# Antibody design against an Rrf2 family regulator

The target is an Rrf2 family transcriptional regulator from an uncultured Marvinbryantia species.

Target sequence: MKVGTQFSIAVHAMLMVAYFPEVKITSEVVAQSVGCNPVIIRNAFAKLKRANLLLTKSGKGKTELARSADEISLWDIYSAIEGPDAEFIFKIHTGTSGICPVGSQICDILREHLTTAANAMKNELSAIKLSDLKNELNHKKPEK

Starting Fv, with heavy (H:) and light (L:) chains each numbered sequentially: VH: QVQLVQSGAEVKKPGASVKVSCKASGYTFTGFDISWVRQAPGQGLEWMGVIDPDGDASYAQKLQGRVTMTTDTSTSTAYMELRSLRSDDTAVYYCARVLPFLYDVWGQGTTVTVSS VL: DIQMTQSPSSLSASVGDRVTITCRASEDIEILLSWYQQKPGKAPKLLIYAVDDLQTGVPSRFSGSGSGTDFTLTISSLQPEDFATYYCQQLKRGGTFGQGTKLEIK

Folding the sequences together gives this model.
Amino acid sequence: MKVGTQFSIAVHAMLMVAYFPEVKITSEVVAQSVGCNPVIIRNAFAKLKRANLLLTKSGKGKTELARSADEISLWDIYSAIEGPDAEFIFKIHTGTSGICPVGSQICDILREHLTTAANAMKNELSAIKLSDLKNELNHKKPEK
Amino acid sequence: QVQLVQSGAEVKKPGASVKVSCKASGYTFTGFDISWVRQAPGQGLEWMGVIDPDGDASYAQKLQGRVTMTTDTSTSTAYMELRSLRSDDTAVYYCARVLPFLYDVWGQGTTVTVSS
Amino acid sequence: DIQMTQSPSSLSASVGDRVTITCRASEDIEILLSWYQQKPGKAPKLLIYAVDDLQTGVPSRFSGSGSGTDFTLTISSLQPEDFATYYCQQLKRGGTFGQGTKLEIK
């Protein structure tokens, strides 16, 4: 799976919902902004709703944030898109030879380093809130 | 090609009603809102309201109670009805497709004249 | 409703002049402001959205600036086809317009 494509599209969609709370944000509107097929947006919406990041209000059909933009991190969005195995960014092979000095040790040696790298990625994404990105959009056009 | 085509000019007497249609083509009608904007002769643009394809509408406060906006998804058509017409309702009425940050496509306009 | 106040109401200028039109919102509208050009007998034409993003096909002599409540449209070197009426529109709540600025040839 390419980490950036589906994740970045999902962040784009979440930002549109957060930025335009008075407007009905549809998959067609988001797809026009992203420049992609609306099916891609509908699939992202389904994952985001399943993860309790988006909801549809009964009676209006309007998609809204399920939680405040201050409470939604980029890690939450990444996890919603990648699913249950989001924390396993790196996969380590199994079934190595126990009589080879490399094969008997490689998984343990790698596991510690790759776990550290994955935790660093998780920590960085968890520190960035959807509201931070919304504020950056407001400041892309400083009073200049 | 995205297009909004409005119904023809109308002449009405004070106290009557008018219903203007706006037929959409070239896009998925149910994916976008439609707004109505009018312009009296020699005057500026006046926002009237907006309706989503599911029929949820919001109106300018000045017009609340006299205007009804509706849609027909089977024909991809939006409607604006203005009741209890007065001479100062004489204007060109426009429909426009709504994006969250701009109105990107406008109808050609419908002239409504209210005179005795 | 959010009120939008444009100034000036009308402006006379010559080809080649730099022209500035301002728009003030009654409350903070962030960057949710668009500019339109309208010629007699025509529907309004979008020039700029989100304060300073030019619509496709709009010449680079048009530019926008501002945020919050105060916004400016600038035409850097006026051309004969630029004589028209200009409107700002806020899109934070509803879509109210300024009263317009008529730009006339001097």
């Amino acid at each position: 799976m390419k980490v950036g494509t589906q994740f970045s599209i999902a962040v784009h969609a979440m930002l549109m919902v957060a930025y335009f709370p008075e407007v009905k944000i549809t998959s067609e509107v988001v797809a026009q902004s992203v420049g992609c097929n609306p099916v891609i947006i509908r699939n992202a919406f389904a994952k985001l709703k399943r993860a309790n990041l988006l909801l549809t209000k009964s009676g209006k059909g309007k998609t809204e944030l399920a939680r405040s933009a201050d409470e939604i991190s980029l890690w939450d969005i990444y996890s919603a898109i990648e699913g249950p195995d989001a924390e396993f960014i790196f996969k380590i092979h199994t079934g190595t030879s126990g009589i080879c000095p490399v094969g008997s040790q490689i998984c343990d040696i790698l596991r510690e380093h790759l776990t550290t790298a994955a935790n660093a990625m998780k920590n960085e994404l968890s520190a960035i809130k959807l509201s931070d990105l919304k504020n950056e959009l407001n400041h892309k056009k400083p009073e200049k | 090609q995205v297009q909004l085509v409005q119904s023809g000019a109308e002449v009405k007497k004070p106290g009557a009603s008018v219903k203007v249609s706006c037929k959409a083509s070239g896009y998925t009608f149910t994916g976008f809102d439609i707004s109505w904007v009018r312009q009296a002769p020699g005057q500026g643009l006046e926002w009237m309201g907006v309706i989503d394809p599911d029929g949820d509408a919001s109106y300018a406060q000045k017009l609340q109670g006299r205007v009804t906006m509706t849609t027909d998804t089977s024909t991809s058509t939006a409607y604006m009805e203005l009741r209890s017409l007065r001479s100062d309702d004489t204007a060109v009425y426009y429909c426009a497709r709504v994006l969250p940050f701009l109105y990107d496509v406008w109808g050609q306009g419908t002239t409504v004249t209210v005179s005795s | 409703d959010i009120q939008m106040t444009q100034s000036p109401s009308s402006l006379s200028a010559s080809v080649g002049d730099r022209v500035t039109i301002t728009c003030r919102a009654s409350e903070d509208i962030e960057i949710l402001l668009s500019w339109y050009q309208q010629k007699p007998g025509k529907a309004p034409k979008l020039l700029i959205y989100a304060v300073d993003d030019l619509q496709t096909g709009v010449p680079s002599r048009f530019s926008g600036s501002g945020s919050g409540t105060d916004f400016t449209l600038t035409i850097s070197s006026l051309q004969p086809e630029d004589f028209a009426t200009y409107y700002c529109q806020q899109l934070k709540r509803g879509g109210t317009f300024g009263q317009g600025t008529k730009l006339e040839i001097k």

All structures and outcomes here are computed, and none has been confirmed by experiment.

## CDR-H1 and CDR-H2

What does H:p.Asp33Tyr/H:p.Pro53Thr do to the starting design?

Prediction: a large gain, making this the current lead. Neither original residue has a steady contact with the target, whose residues appear here without a prefix. H:Tyr33 in CDR-H1 now lies against Val23 and Lys24 and hydrogen-bonds to the Lys24 backbone, while H:Thr53 in CDR-H2 only grazes Lys24 and Thr26. The tyrosine looks like the main contributor, although this trial cannot separate the two.

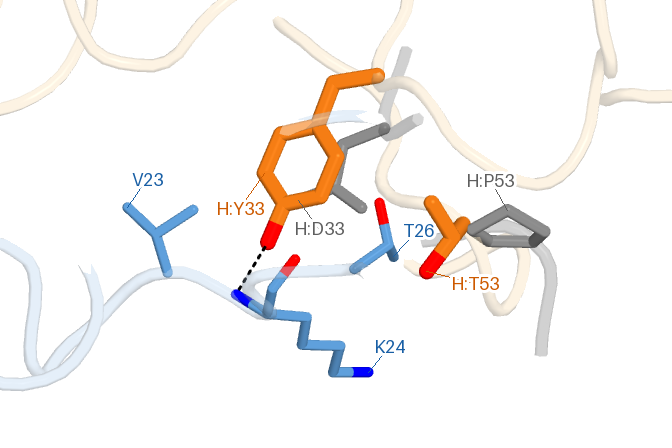
H:p.Asp33Tyr/H:p.Pro53Thr near Val23, Lys24 and Thr26, with old side chains gray, new ones orange and target residues blue. In every panel, a dashed line is a polar contact in that particular model; the text counts only contacts that most of the models share.

How does the neighboring ring respond to an added hydroxyl, in H:p.Phe32Tyr?

Prediction: the mutation is computed to be unfavorable. H:Phe32 rests against helical Glu28, Val29 and Gln32, whereas tyrosine keeps only Val29. The binder shifts and finds some new contacts, but loses the H:Tyr33 hydrogen bond and the salt bridge from H:Asp54 to Lys24. The hydroxyl may fit poorly against this helix.

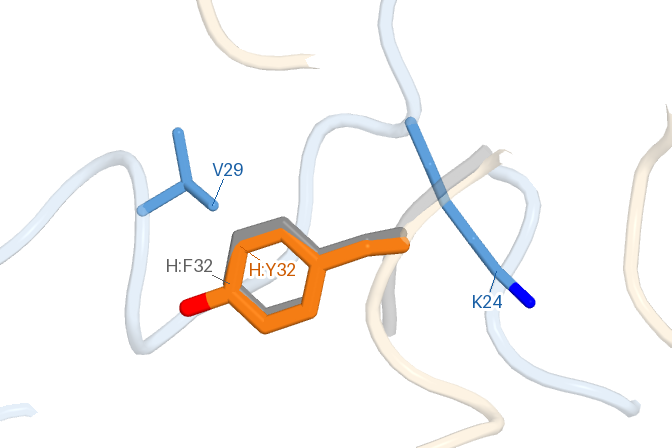
H:p.Phe32Tyr near Lys24 and Val29, with the old binder laid onto the new pose.

What about removing a hydroxyl, with H:p.Tyr33Phe?

Prediction: binding is predicted to weaken greatly. Phenylalanine still covers Val23 and Lys24 but cannot hydrogen-bond to the Lys24 backbone. Since only the hydroxyl differs, that bond probably supplies much of the tyrosine's value.

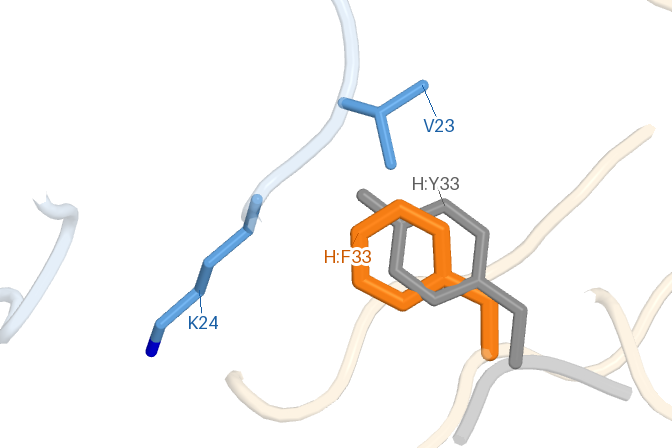
H:p.Tyr33Phe beside Val23 and Lys24.

## Heavy-chain loops and light-chain contacts

How does H:p.Gly31Asn/H:p.Pro100Leu compare with the current lead?

Prediction: the calculation strongly disfavors the pair. In the lead, the H:Gly31 backbone hydrogen-bonds to Thr26, and H:Pro100 in CDR-H3 sits against Phe20 and Val29. The variant cannot be placed reliably, so its contacts are unknown. Glycine and proline both influence backbone shape, and replacing either could disturb a loop.

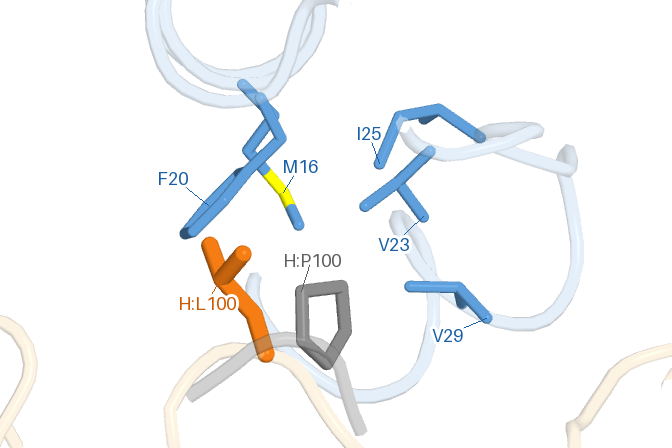
H:p.Pro100Leu near Met16, Phe20, Val23, Ile25 and Val29, with the variant laid onto the earlier pose.

What happens when two acidic residues become hydrophobic, in H:p.Asp56Phe/L:p.Glu30Ile?

Prediction: a large loss. H:Asp56 in CDR-H2 only brushes Lys24 and Lys60, and L:Glu30 in CDR-L1 is similarly marginal beside Tyr19 and Asn138. Such light contacts do not explain the result, and the variant has no dependable pose. Losing negative charge near the lysines may contribute.

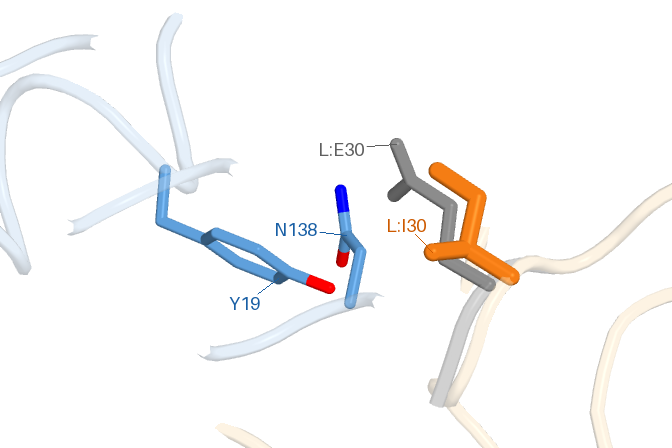
L:p.Glu30Ile near Tyr19 and Asn138, with the variant laid onto the earlier pose.

What follows from shrinking two side chains with H:p.Tyr33Thr/H:p.Asp52Gly?

Prediction: the pair is computed to be highly unfavorable. Both original residues hold Lys24, H:Tyr33 by its backbone and H:Asp52 through packing and a salt bridge. No trustworthy pose emerges. Threonine is probably too short and glycine has no charge to offer, but their effects cannot be separated.

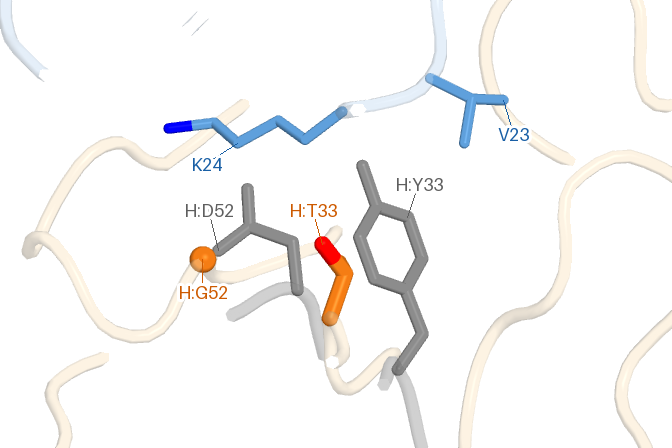
H:p.Tyr33Thr/H:p.Asp52Gly beside Val23 and Lys24.

How does a hydroxyl without a ring fare, in H:p.Tyr33Ser?

Prediction: the mutation is predicted to weaken binding. Serine makes no steady target contact, suggesting that the ring is needed to carry the hydroxyl to Lys24. Light-chain contacts also rearrange, with packing gained at Tyr19 and Lys141 and a salt bridge to Lys140 lost. The contacts do not clearly explain why serine costs less than phenylalanine.

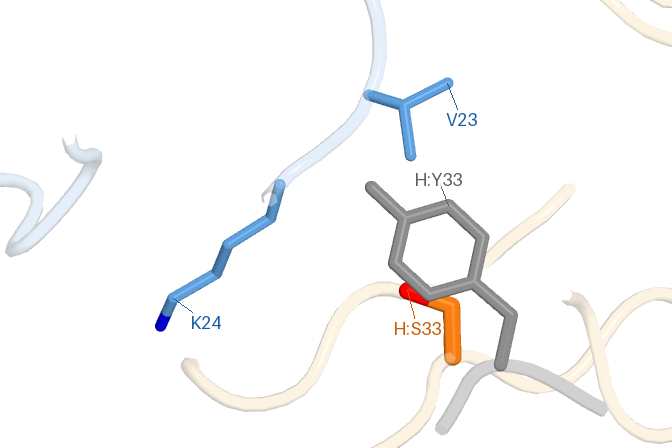
H:p.Tyr33Ser beside Val23 and Lys24.

What is the effect of H:p.Thr28Asn, a polar exchange earlier in CDR-H1?

Prediction: it is heavily disfavored by the calculation. H:Thr28 leans against Glu28, and the asparagine variant has no reliable placement. Threonine's branched shape may suit this spot, though that contact alone hardly accounts for so large an effect.

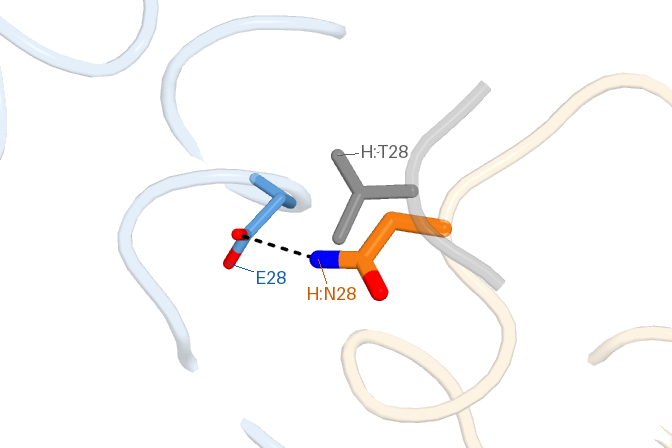
H:p.Thr28Asn beside Glu28.

What do the two amides of H:p.Tyr33Gln/L:p.Asp52Asn bring?

Prediction: a loss. H:Gln33 only skims Val23 and Lys24 and lacks the backbone hydrogen bond. In CDR-L2, the salt bridge from L:Asp52 to Lys140 gives way to a hydrogen bond from L:Asn52 to Lys141. H:Arg97 gains a hydrogen bond to Gln32, and H:Pro100 gains packing with Val23 and Ile25, but these apparently do not compensate.

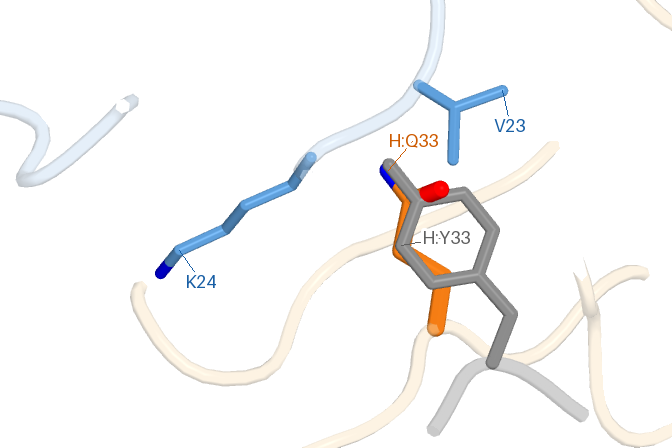
H:p.Tyr33Gln beside Val23 and Lys24.

## CDR-H3 and CDR-H1

How does a larger aromatic ring fare in CDR-H3, with H:p.Phe101Trp?

Prediction: the mutation is predicted to strengthen binding, and this design becomes the current lead. Phenylalanine contacts Phe20, while tryptophan also reaches helical Met16 and Ser33. Its broader ring probably covers this mostly nonpolar patch more fully. Elsewhere, H:Asp56 gains a salt bridge to Lys24, and L:Leu32 loses its packing with Tyr19.

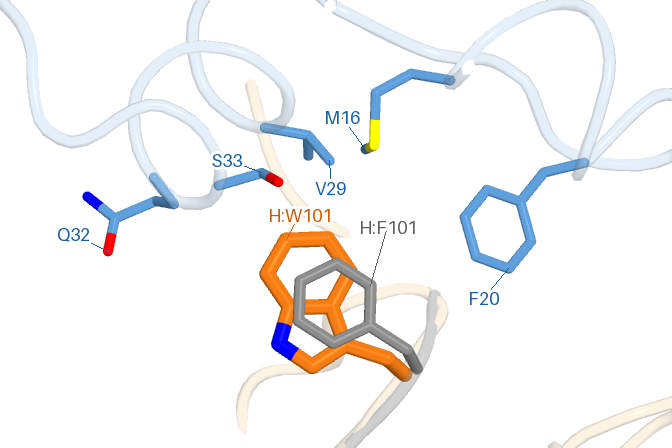
H:p.Phe101Trp among Met16, Phe20, Val29, Gln32 and Ser33.

And what does tryptophan do in CDR-H1, with H:p.Tyr33Trp?

Prediction: a large loss against the new lead. Tryptophan still lies along Val23 and Lys24, and H:Leu99 picks up contact with Val29, but the backbone hydrogen bond disappears. As with phenylalanine, aromatic packing seems insufficient without a correctly placed donor.

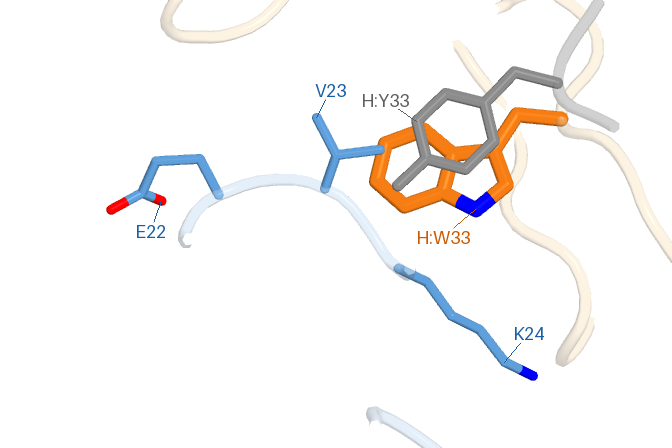
H:p.Tyr33Trp near Glu22, Val23 and Lys24.

What results from H:p.Tyr33Arg/L:p.Asp53Pro?

Prediction: the combination is computed to be strongly unfavorable. H:Arg33 gives up the tyrosine's hold on Lys24 and merely grazes Val23. In CDR-L2, L:Asp53 forms a salt bridge with Lys140, but proline makes no steady contact. H:Asp52 and H:Asp56 also lose their salt bridges to Lys24, and H:Asp54 its packing there. Both mutations make the binder more positive near target lysines, so either could be responsible.

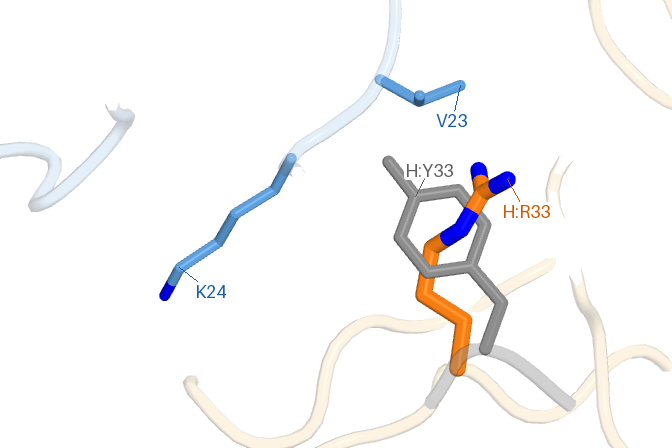
H:p.Tyr33Arg beside Val23 and Lys24.

How does a flexible hydrophobic side chain behave in H:p.Pro100Met?

Prediction: binding is predicted to weaken sharply. The proline nestles against Phe20 and Val29, whereas the methionine variant settles into no convincing pose. Together with the earlier pair containing leucine, this suggests that proline's compactness or rigidity matters more than hydrophobic bulk.

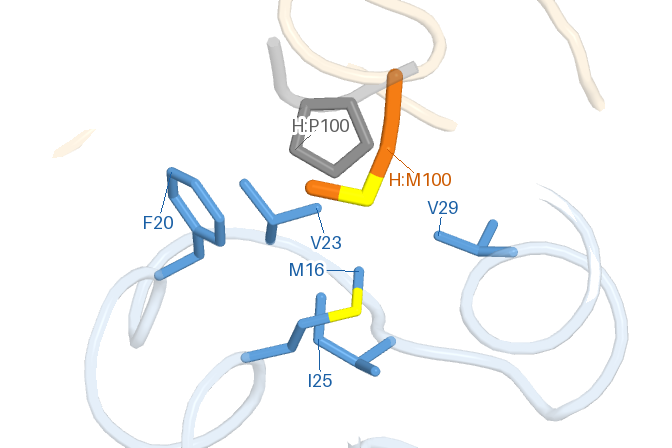
H:p.Pro100Met near Met16, Phe20, Val23, Ile25 and Val29, with the variant laid onto the earlier pose.

What does a short amide do in H:p.Tyr33Asn?

Prediction: the calculation disfavors it by a wide margin. Asparagine makes no steady target contact, and the salt bridges from H:Asp52 and H:Asp56 to Lys24 vanish too. The tyrosine may therefore also help hold this lysine near the CDR-H2 aspartates.

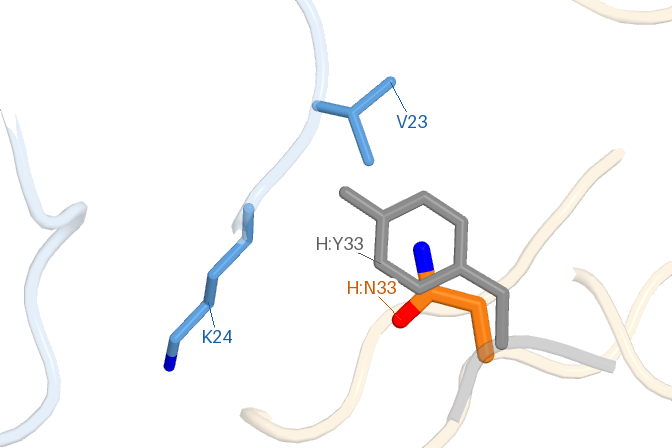
H:p.Tyr33Asn beside Val23 and Lys24.

## The whole interface

The best design carries H:p.Asp33Tyr/H:p.Pro53Thr/H:p.Phe101Trp. It is a large predicted gain over the start, although its modelled interface is only moderately confident.

Final sequence: VH: QVQLVQSGAEVKKPGASVKVSCKASGYTFTGFYISWVRQAPGQGLEWMGVIDTDGDASYAQKLQGRVTMTTDTSTSTAYMELRSLRSDDTAVYYCARVLPWLYDVWGQGTTVTVSS VL: DIQMTQSPSSLSASVGDRVTITCRASEDIEILLSWYQQKPGKAPKLLIYAVDDLQTGVPSRFSGSGSGTDFTLTISSLQPEDFATYYCQQLKRGGTFGQGTKLEIK

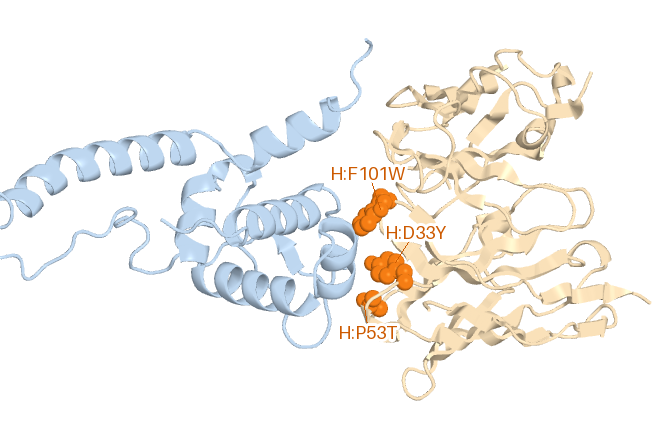
The final complex, with the target pale blue, the binder pale orange and side chains that differ from the start as orange spheres.

At Val23 and Lys24, the predictions favor H:Tyr33, which combines ring packing with a hydrogen bond to the target backbone. They also favor keeping the negative charge of H:Asp52, H:Asp54 and H:Asp56 around Lys24, and of L:Asp53 beside Lys140, although no trial changes one of these alone.

On the patch formed by Met16, Phe20 and Val29, they favor a compact H:Pro100 next to a broad H:Trp101. Along the neighboring loop and helix, the preferred design retains H:Gly31 at Thr26, H:Thr28 at Glu28 and H:Phe32 across Glu28, Val29 and Gln32.

The predictions argue against every tested replacement of H:Tyr33, a hydroxyl on H:Phe32, asparagine in place of H:Thr28 and a long, flexible side chain in place of H:Pro100.